Target, the cysteine-rich KTR protein from Breoghania: MIVASVAEINAEGARLAICCPNCARLRYLNIDRLDQKASLEEVAAGLKCTRCLEPEIEVRVMRRDPKTGFWPAESAR

Starting nanobody: QVQLQESGGGLVQAGGSLRLSCTTSGFTYGIAEMSWFRQAPGEEREFVGEINLNSGSTRYADSVKGRFTISRDNAKNTFYLQMNSLKTEDTAVYYCARPLIVFDDPDEREKYGPWGQGTQVTVSS

Modelled complex:
């Protein structure tokens, strides 16, 4: 478990995505346009007003697959 | 619940100045951008300017560049739009807003909001 700021994730070279637990939508966020001093919890709280309308949206740290080097695919839905 | 509340509007003579305020009700913003928009009667909402919270950089619509300035207080919960050399064409309801979400896709059109009631600015000649 990593409790990190946006800046720490960004410096690591990882990415952030939203994940809607209701519709399984997964979309990458533009990490540079987030408040770099915010925690992931604070980012998630600031994104509650999405088209999904579910009360909770997860923010997930995304990393390359160590075997393939590819980023996990987005859900375009 | 995160809400944006605009204030500071009023009646001012052309050539005058006015400062608008935008106060967030939320603890943390999350998105590193805050924008000002305006809407005159019968027209679509128009971008005025934006401040980036990470760098402090600003950008403005051509129609207001050099006359309007966006700033932020040290508490980071209040944003200002300083309007100088006001013209009758600046008459509008002014809103502050932020992108609802910022996807890592340069082709995705951003949606802003939620929209408040705004604050009326009326510039008389």
């Amino acid at each position: 478990m990593i409790v990190a700021s946006v800046a720490e994730i960004n410096a690591e070279g990882a990415r952030l995505a939203i994940c809607c637990p209701n519709c399984a939508r997964l979309r990458y966020l533009n990490i540079d346009r987030l408040d770099q001093k915010a925690s992931l919890e604070e980012v998630a709280a600031g994104l509650k007003c999405t088209r999904c309308l579910e009360p909770e949206i997860e923010v997930r740290v995304m990393r390359r697959d160590p075997k393939t080097g590819f980023w996990p695919a987005e859900s375009a839905r | 619940q995160v809400q944006l509340q605009e204030s500071g509007g009023g009646l001012v003579q052309a050539g005058g100045s006015l400062r608008l305020s935008c106060t967030t009700s939320g603890f943390t913003y999350g998105i590193a951008e805050m924008s000002w928009f305006r809407q005159a009667p019968g027209e679509e909402r128009e971008f005025v300017g934006e401040i980036n919270l990470n760098s402090g950089s600003t950008r403005y619509a051509d129609s207001v560049k050099g006359r309007f300035t966006i700033s932020r207080d040290n508490a980071k919960n209040t944003f200002y739009l300083q309007m100088n050399s006001l013209k009758t064409e600046d008459t509008a309801v002014y809103y502050c807003a932020r992108p609802l979400i910022v996807f890592d896709d340069p082709d995705e059109r951003e949606k802003y909001g939620p929209w408040g009631q705004g604050t009326q600015v009326t510039v008389s000649s």

The site combines the target's basic R15, R27 and R33, hydrophobic L29 and L47, and accessible backbone at Y28, N30, D35 and G46. The nanobody starts with CDR1 near target R33 and D35, and CDR3 along target R27 to N30. Numbering is sequential along each chain, not an antibody scheme. Every structure and outcome here reflects a prediction of the interface, not an experiment. Each step makes replacements in the incumbent, the best binder so far.

The first step, L100V, V102I and D104G, underperforms the start by a wide margin in silico. Binder V102 and D104 originally hydrogen-bond to the backbone of target N30 and Y28, and D104 also pairs with target R15. The variant cannot be placed reliably. Losing that acid is a plausible cause, though the other replacements may contribute.

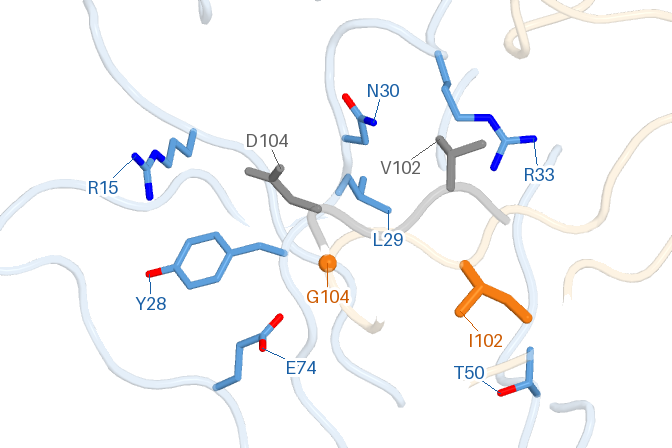
D104G and V102I near target R15, Y28 and N30, with old side chains gray, new ones orange and target residues blue. Here and below, any dashes link polar atoms that lie close in one sampled model; some don't hold up in repeat predictions, and the text doesn't count them.

T28V with Y29F outperforms the start in silico and becomes the incumbent. Each replacement removes a hydroxyl, yet binder position 28 still rests against target E42 and position 29 still grazes target G46. These contacts do not explain the gain, although a salt bridge appears elsewhere, between binder D107 and target R77.

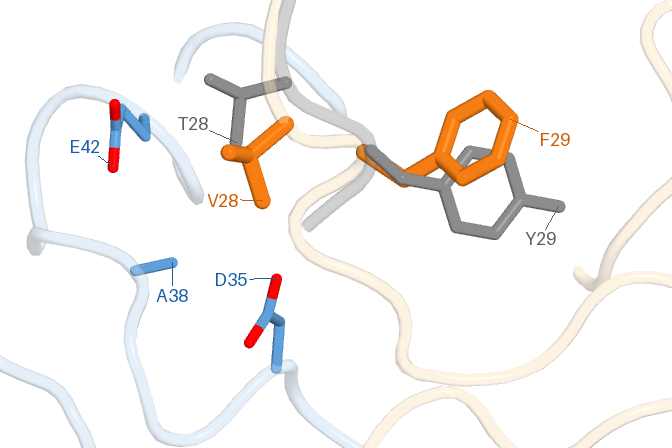
T28V and Y29F beside target D35, A38 and E42.

Next come E33F, L100N and D104E, which together underperform heavily in silico. They remove a salt bridge to target R33, put a polar amide where leucine meets target T50, and lengthen the acid facing target R15. With no dependable pose, their effects cannot be separated.

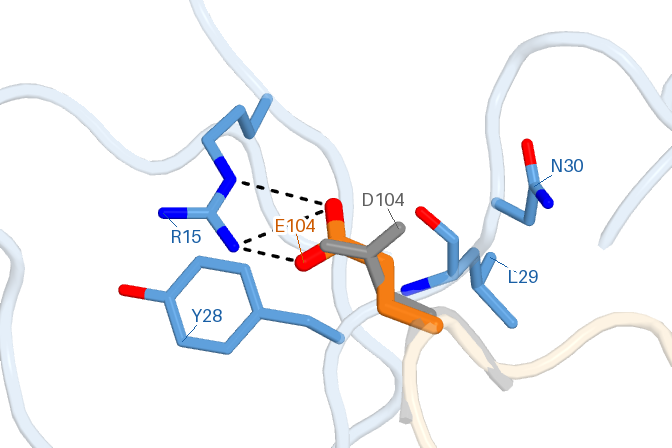
D104E with target R15, Y28 and N30.

Combining G30E, R98S and K111E also greatly underperforms in silico. In the incumbent, binder G30 and R98 hydrogen-bond to the backbone of target D35 and G46, while K111 only brushes target T50. The new pose is uncertain, but glutamate may crowd the glycine's space, and serine is probably too short to substitute for arginine.

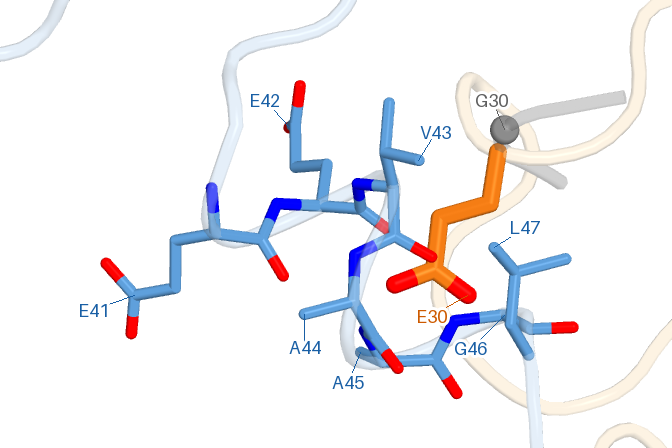
G30E laid onto the earlier design's pose, near target E42, V43 and G46.

With I101A, D104E and K111E, the design outperforms the incumbent in silico, and all three are kept. Alanine gives up close contact with target I18, L29, L47 and T50, but binder L100 gains a backbone hydrogen bond to target K48, and binder F103 reaches target T50. The smaller residue may let the loop settle differently. Binder E104 preserves the bonds to target R15 and Y28, and E111 stays peripheral, so neither glutamate seems to have caused the earlier losses alone.

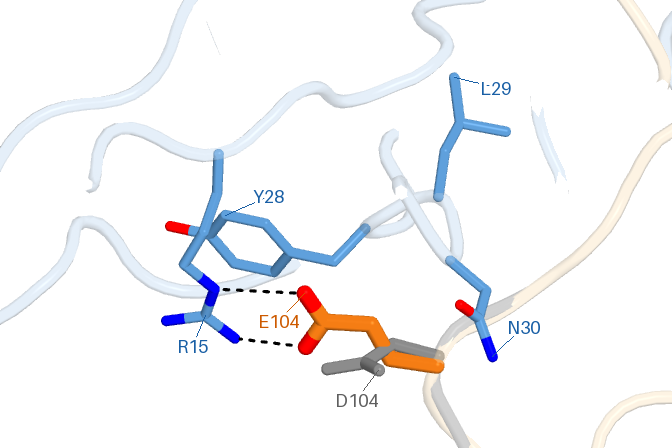
D104E facing target R15 and Y28.

A32R, E33F and P106G follow, outperforming in silico to give a new incumbent. Binder R32 trades a backbone bond with target R33 for contact with target D35. Binder F33 lies against target R33, as aromatic rings often do with arginine, while binder E50 takes over the salt bridge. Binder N54 gains a hydrogen bond to target D35, and binder G106 skims target R27. No single replacement can be credited.

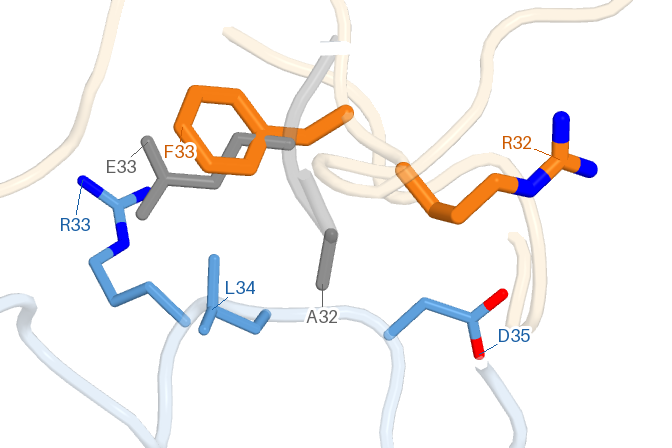
A32R and E33F alongside target R33, L34 and D35.

The step carrying F29E, A101V and G106S underperforms sharply in silico. No convincing complex emerges. Binder F29 had rested on target E42, so a glutamate there may be repelled. Bulk at binder position 101 is a weaker explanation, since earlier designs accommodate isoleucine.

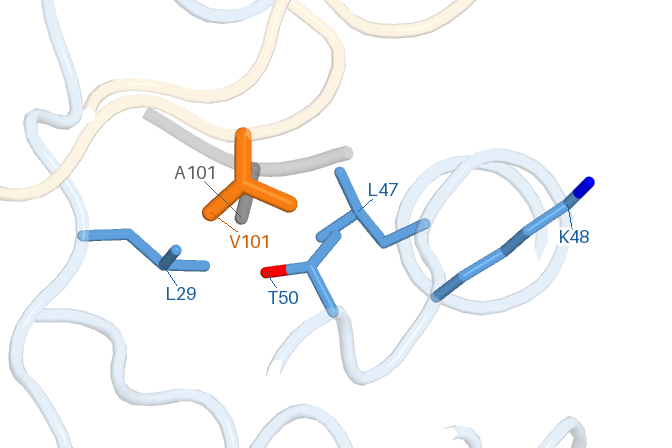
A101V among target L29, L47, K48 and T50.

Pairing F103Q with D105E leaves the design underperforming badly in silico. Binder F103 had covered target R27, L29 and T50, with binder D105 forming a salt bridge to that arginine. Glutamine probably cannot replace the ring's broad nonpolar face, but the pose is unresolved and the longer acid may also matter.

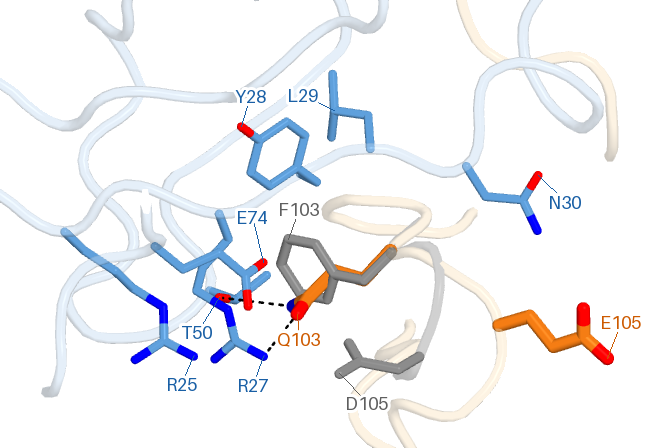
F103Q and D105E near target R27, L29, T50 and E74.

G30A, I31A and V102I substantially underperform in silico. Backbone bonds to target D35 and N30 survive, and binder A30 adds contact with target V43. Shortening binder I31, however, loses its hydrophobic contact with target L47, a likely part of the cost.

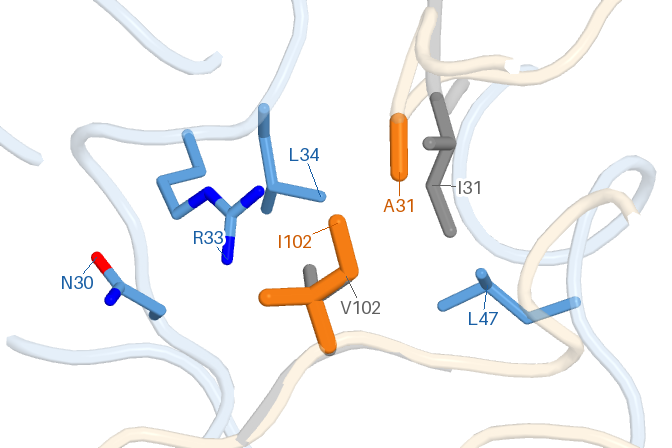
V102I and I31A with target N30, R33, L34 and L47.

When G30A comes with D105F and E110D, the variant again underperforms by far in silico. Binder positions 105 and 110 both lose salt bridges to target R27: phenylalanine is uncharged, and aspartate has less reach. A backbone hydrogen bond from binder F105 to that arginine apparently does not compensate, though G30A remains a suspect too.

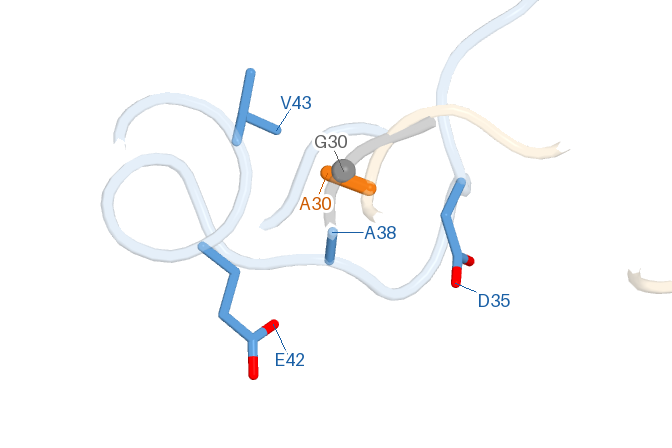
G30A beside target D35, E42 and V43.

A101W plus F103Y strongly underperforms the incumbent in silico. There is no trustworthy pose to inspect. Tryptophan may be too large for the space beside target L47 and T50, and the effect of tyrosine's added hydroxyl is not isolated.

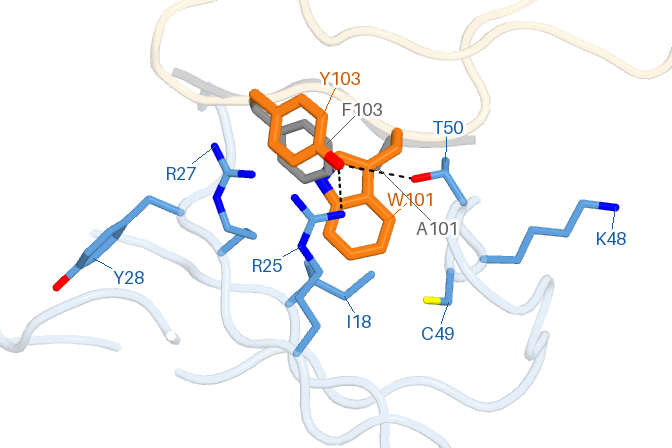
F103Y and A101W near target I18, R27, K48 and T50.

Making R59Y and L100I produces a design that underperforms severely in silico. Tyrosine removes a positive charge near target R33 but finds no lasting contact. Isoleucine keeps the backbone bond to target K48, yet both it and binder P114 lose target L53. Leucine's shape may suit this hydrophobic patch better.

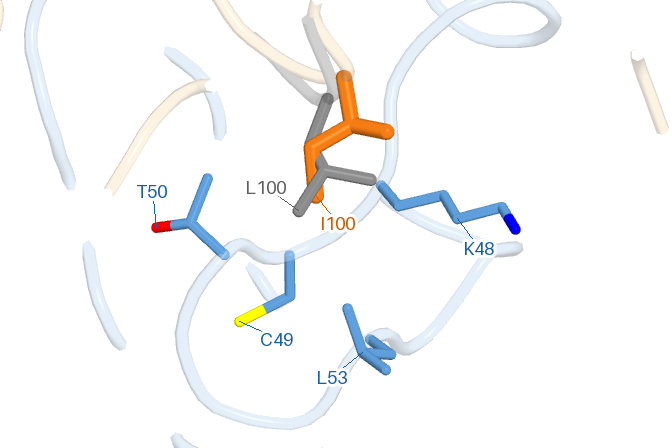
L100I against target K48, T50 and L53.

R98H and F103W together underperform by a large margin in silico. Histidine may fall short of the target G46 backbone that arginine reaches, and tryptophan may overfill the space by target R27 and L29. Both ideas are tentative, as the binder's placement is unclear.

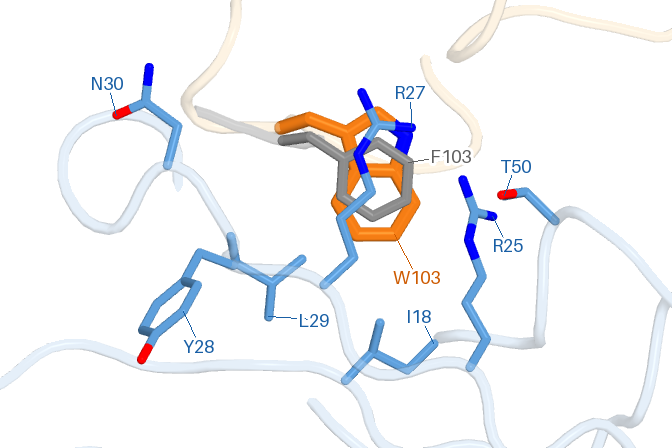
F103W near target R27, L29 and T50.

The R32S and D105Y step underperforms in silico, though less steeply. Binder S32 hydrogen-bonds to the backbone of target R33, but binder Y105 makes only glancing contact with target R27. The lost salt bridge may outweigh the new bond, and binder L100 also slips away from target L53.

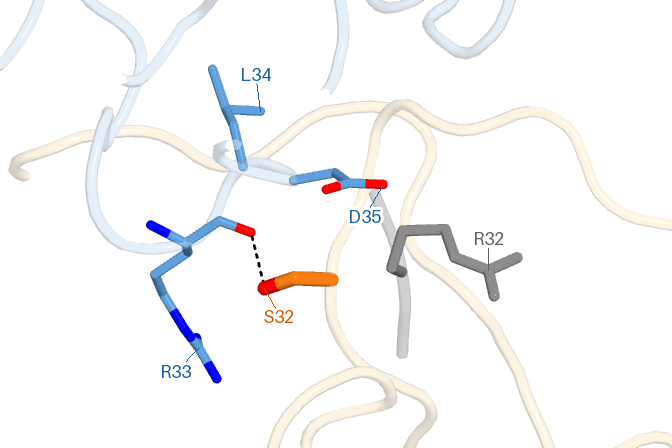
R32S beside target R33, L34 and D35.

F29Y and F33E restore two starting residues, and the result greatly underperforms in silico. Contact with target E42 persists and binder E33 regains its salt bridge to target R33, so the local contacts explain little. The cost may lie elsewhere: binder N54 loses its bond to target D35, and binder L100 loses target L53.

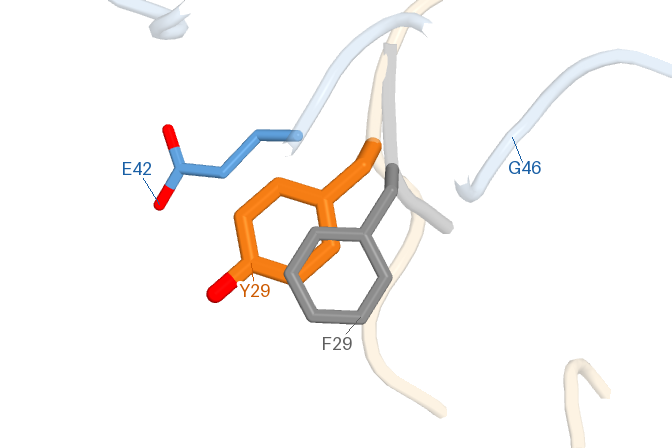
F29Y with target E42 and G46.

With V102G and F103Y, the nanobody underperforms heavily in silico. Its position on the target is no longer well defined. Glycine removes the side chain that lay against target N30 and R33 and may loosen the hydrogen-bonded stretch of CDR3, while tyrosine's share is unknown.

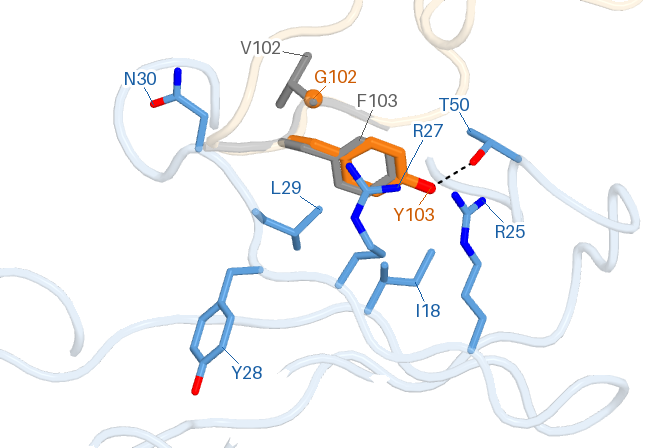
F103Y and V102G near target R27, L29 and N30.

R32A, F33Y and F103Y jointly underperform in silico. Binder A32 recovers its backbone bond to target R33, and both tyrosines keep the phenylalanines' contacts, with binder Y103 adding a hydrogen bond to target T50. Tyrosine can therefore fit there. The decline has no clear explanation, although binder L100 again loses target L53.

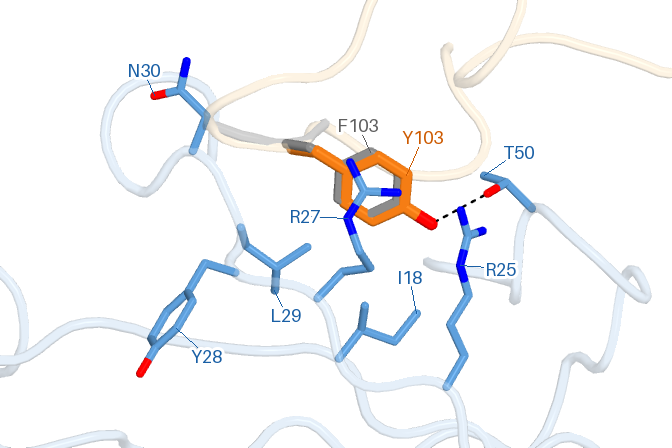
F103Y among target R27, L29 and T50.

The best design overall comes from the sixth step and far outperforms the start in silico, with a confidently predicted interface. It carries T28V, Y29F, A32R, E33F, I101A, D104E, P106G and K111E.

Final nanobody: QVQLQESGGGLVQAGGSLRLSCTTSGFVFGIRFMSWFRQAPGEEREFVGEINLNSGSTRYADSVKGRFTISRDNAKNTFYLQMNSLKTEDTAVYYCARPLAVFEDGDEREEYGPWGQGTQVTVSS

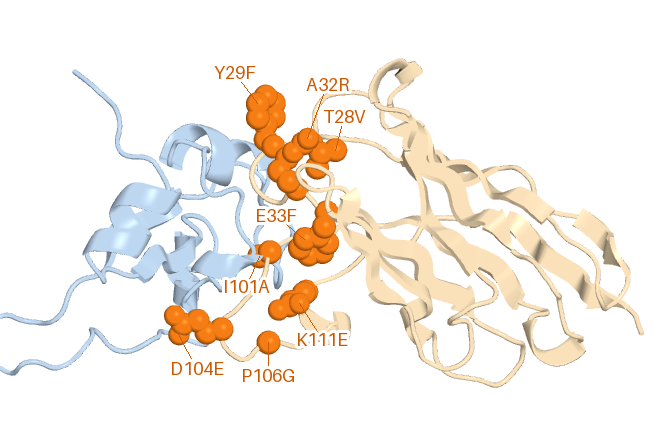
The final complex, with the target pale blue, the binder pale orange and side chains that differ from the start as orange spheres.

The predictions favor a binder that hydrogen-bonds to this target's backbone, using G30, R98, L100, V102 and E104 to meet target D35, G46, K48, N30 and Y28, respectively. They also favor acids facing the target's arginines: binder position 104 for R15, D105 and E110 for R27, and E50 for R33. Nonpolar contact comes from binder I31 on target L47, binder L100 on target T50 and L53, and binder F103 across target R27, L29 and T50. In CDR1, the preferred combination has phenylalanines at 29 and 33, against target E42 and R33.

Because replacements always come in groups, advice on single positions is inferred. The predictions argue for keeping binder G30, I31, R98, L100, V102, F103 and D105, with alanine at 101. They argue against placing an acid beside target E42, giving up the salt bridges to target R27, or sacrificing contact with target L53 for an extra polar bond.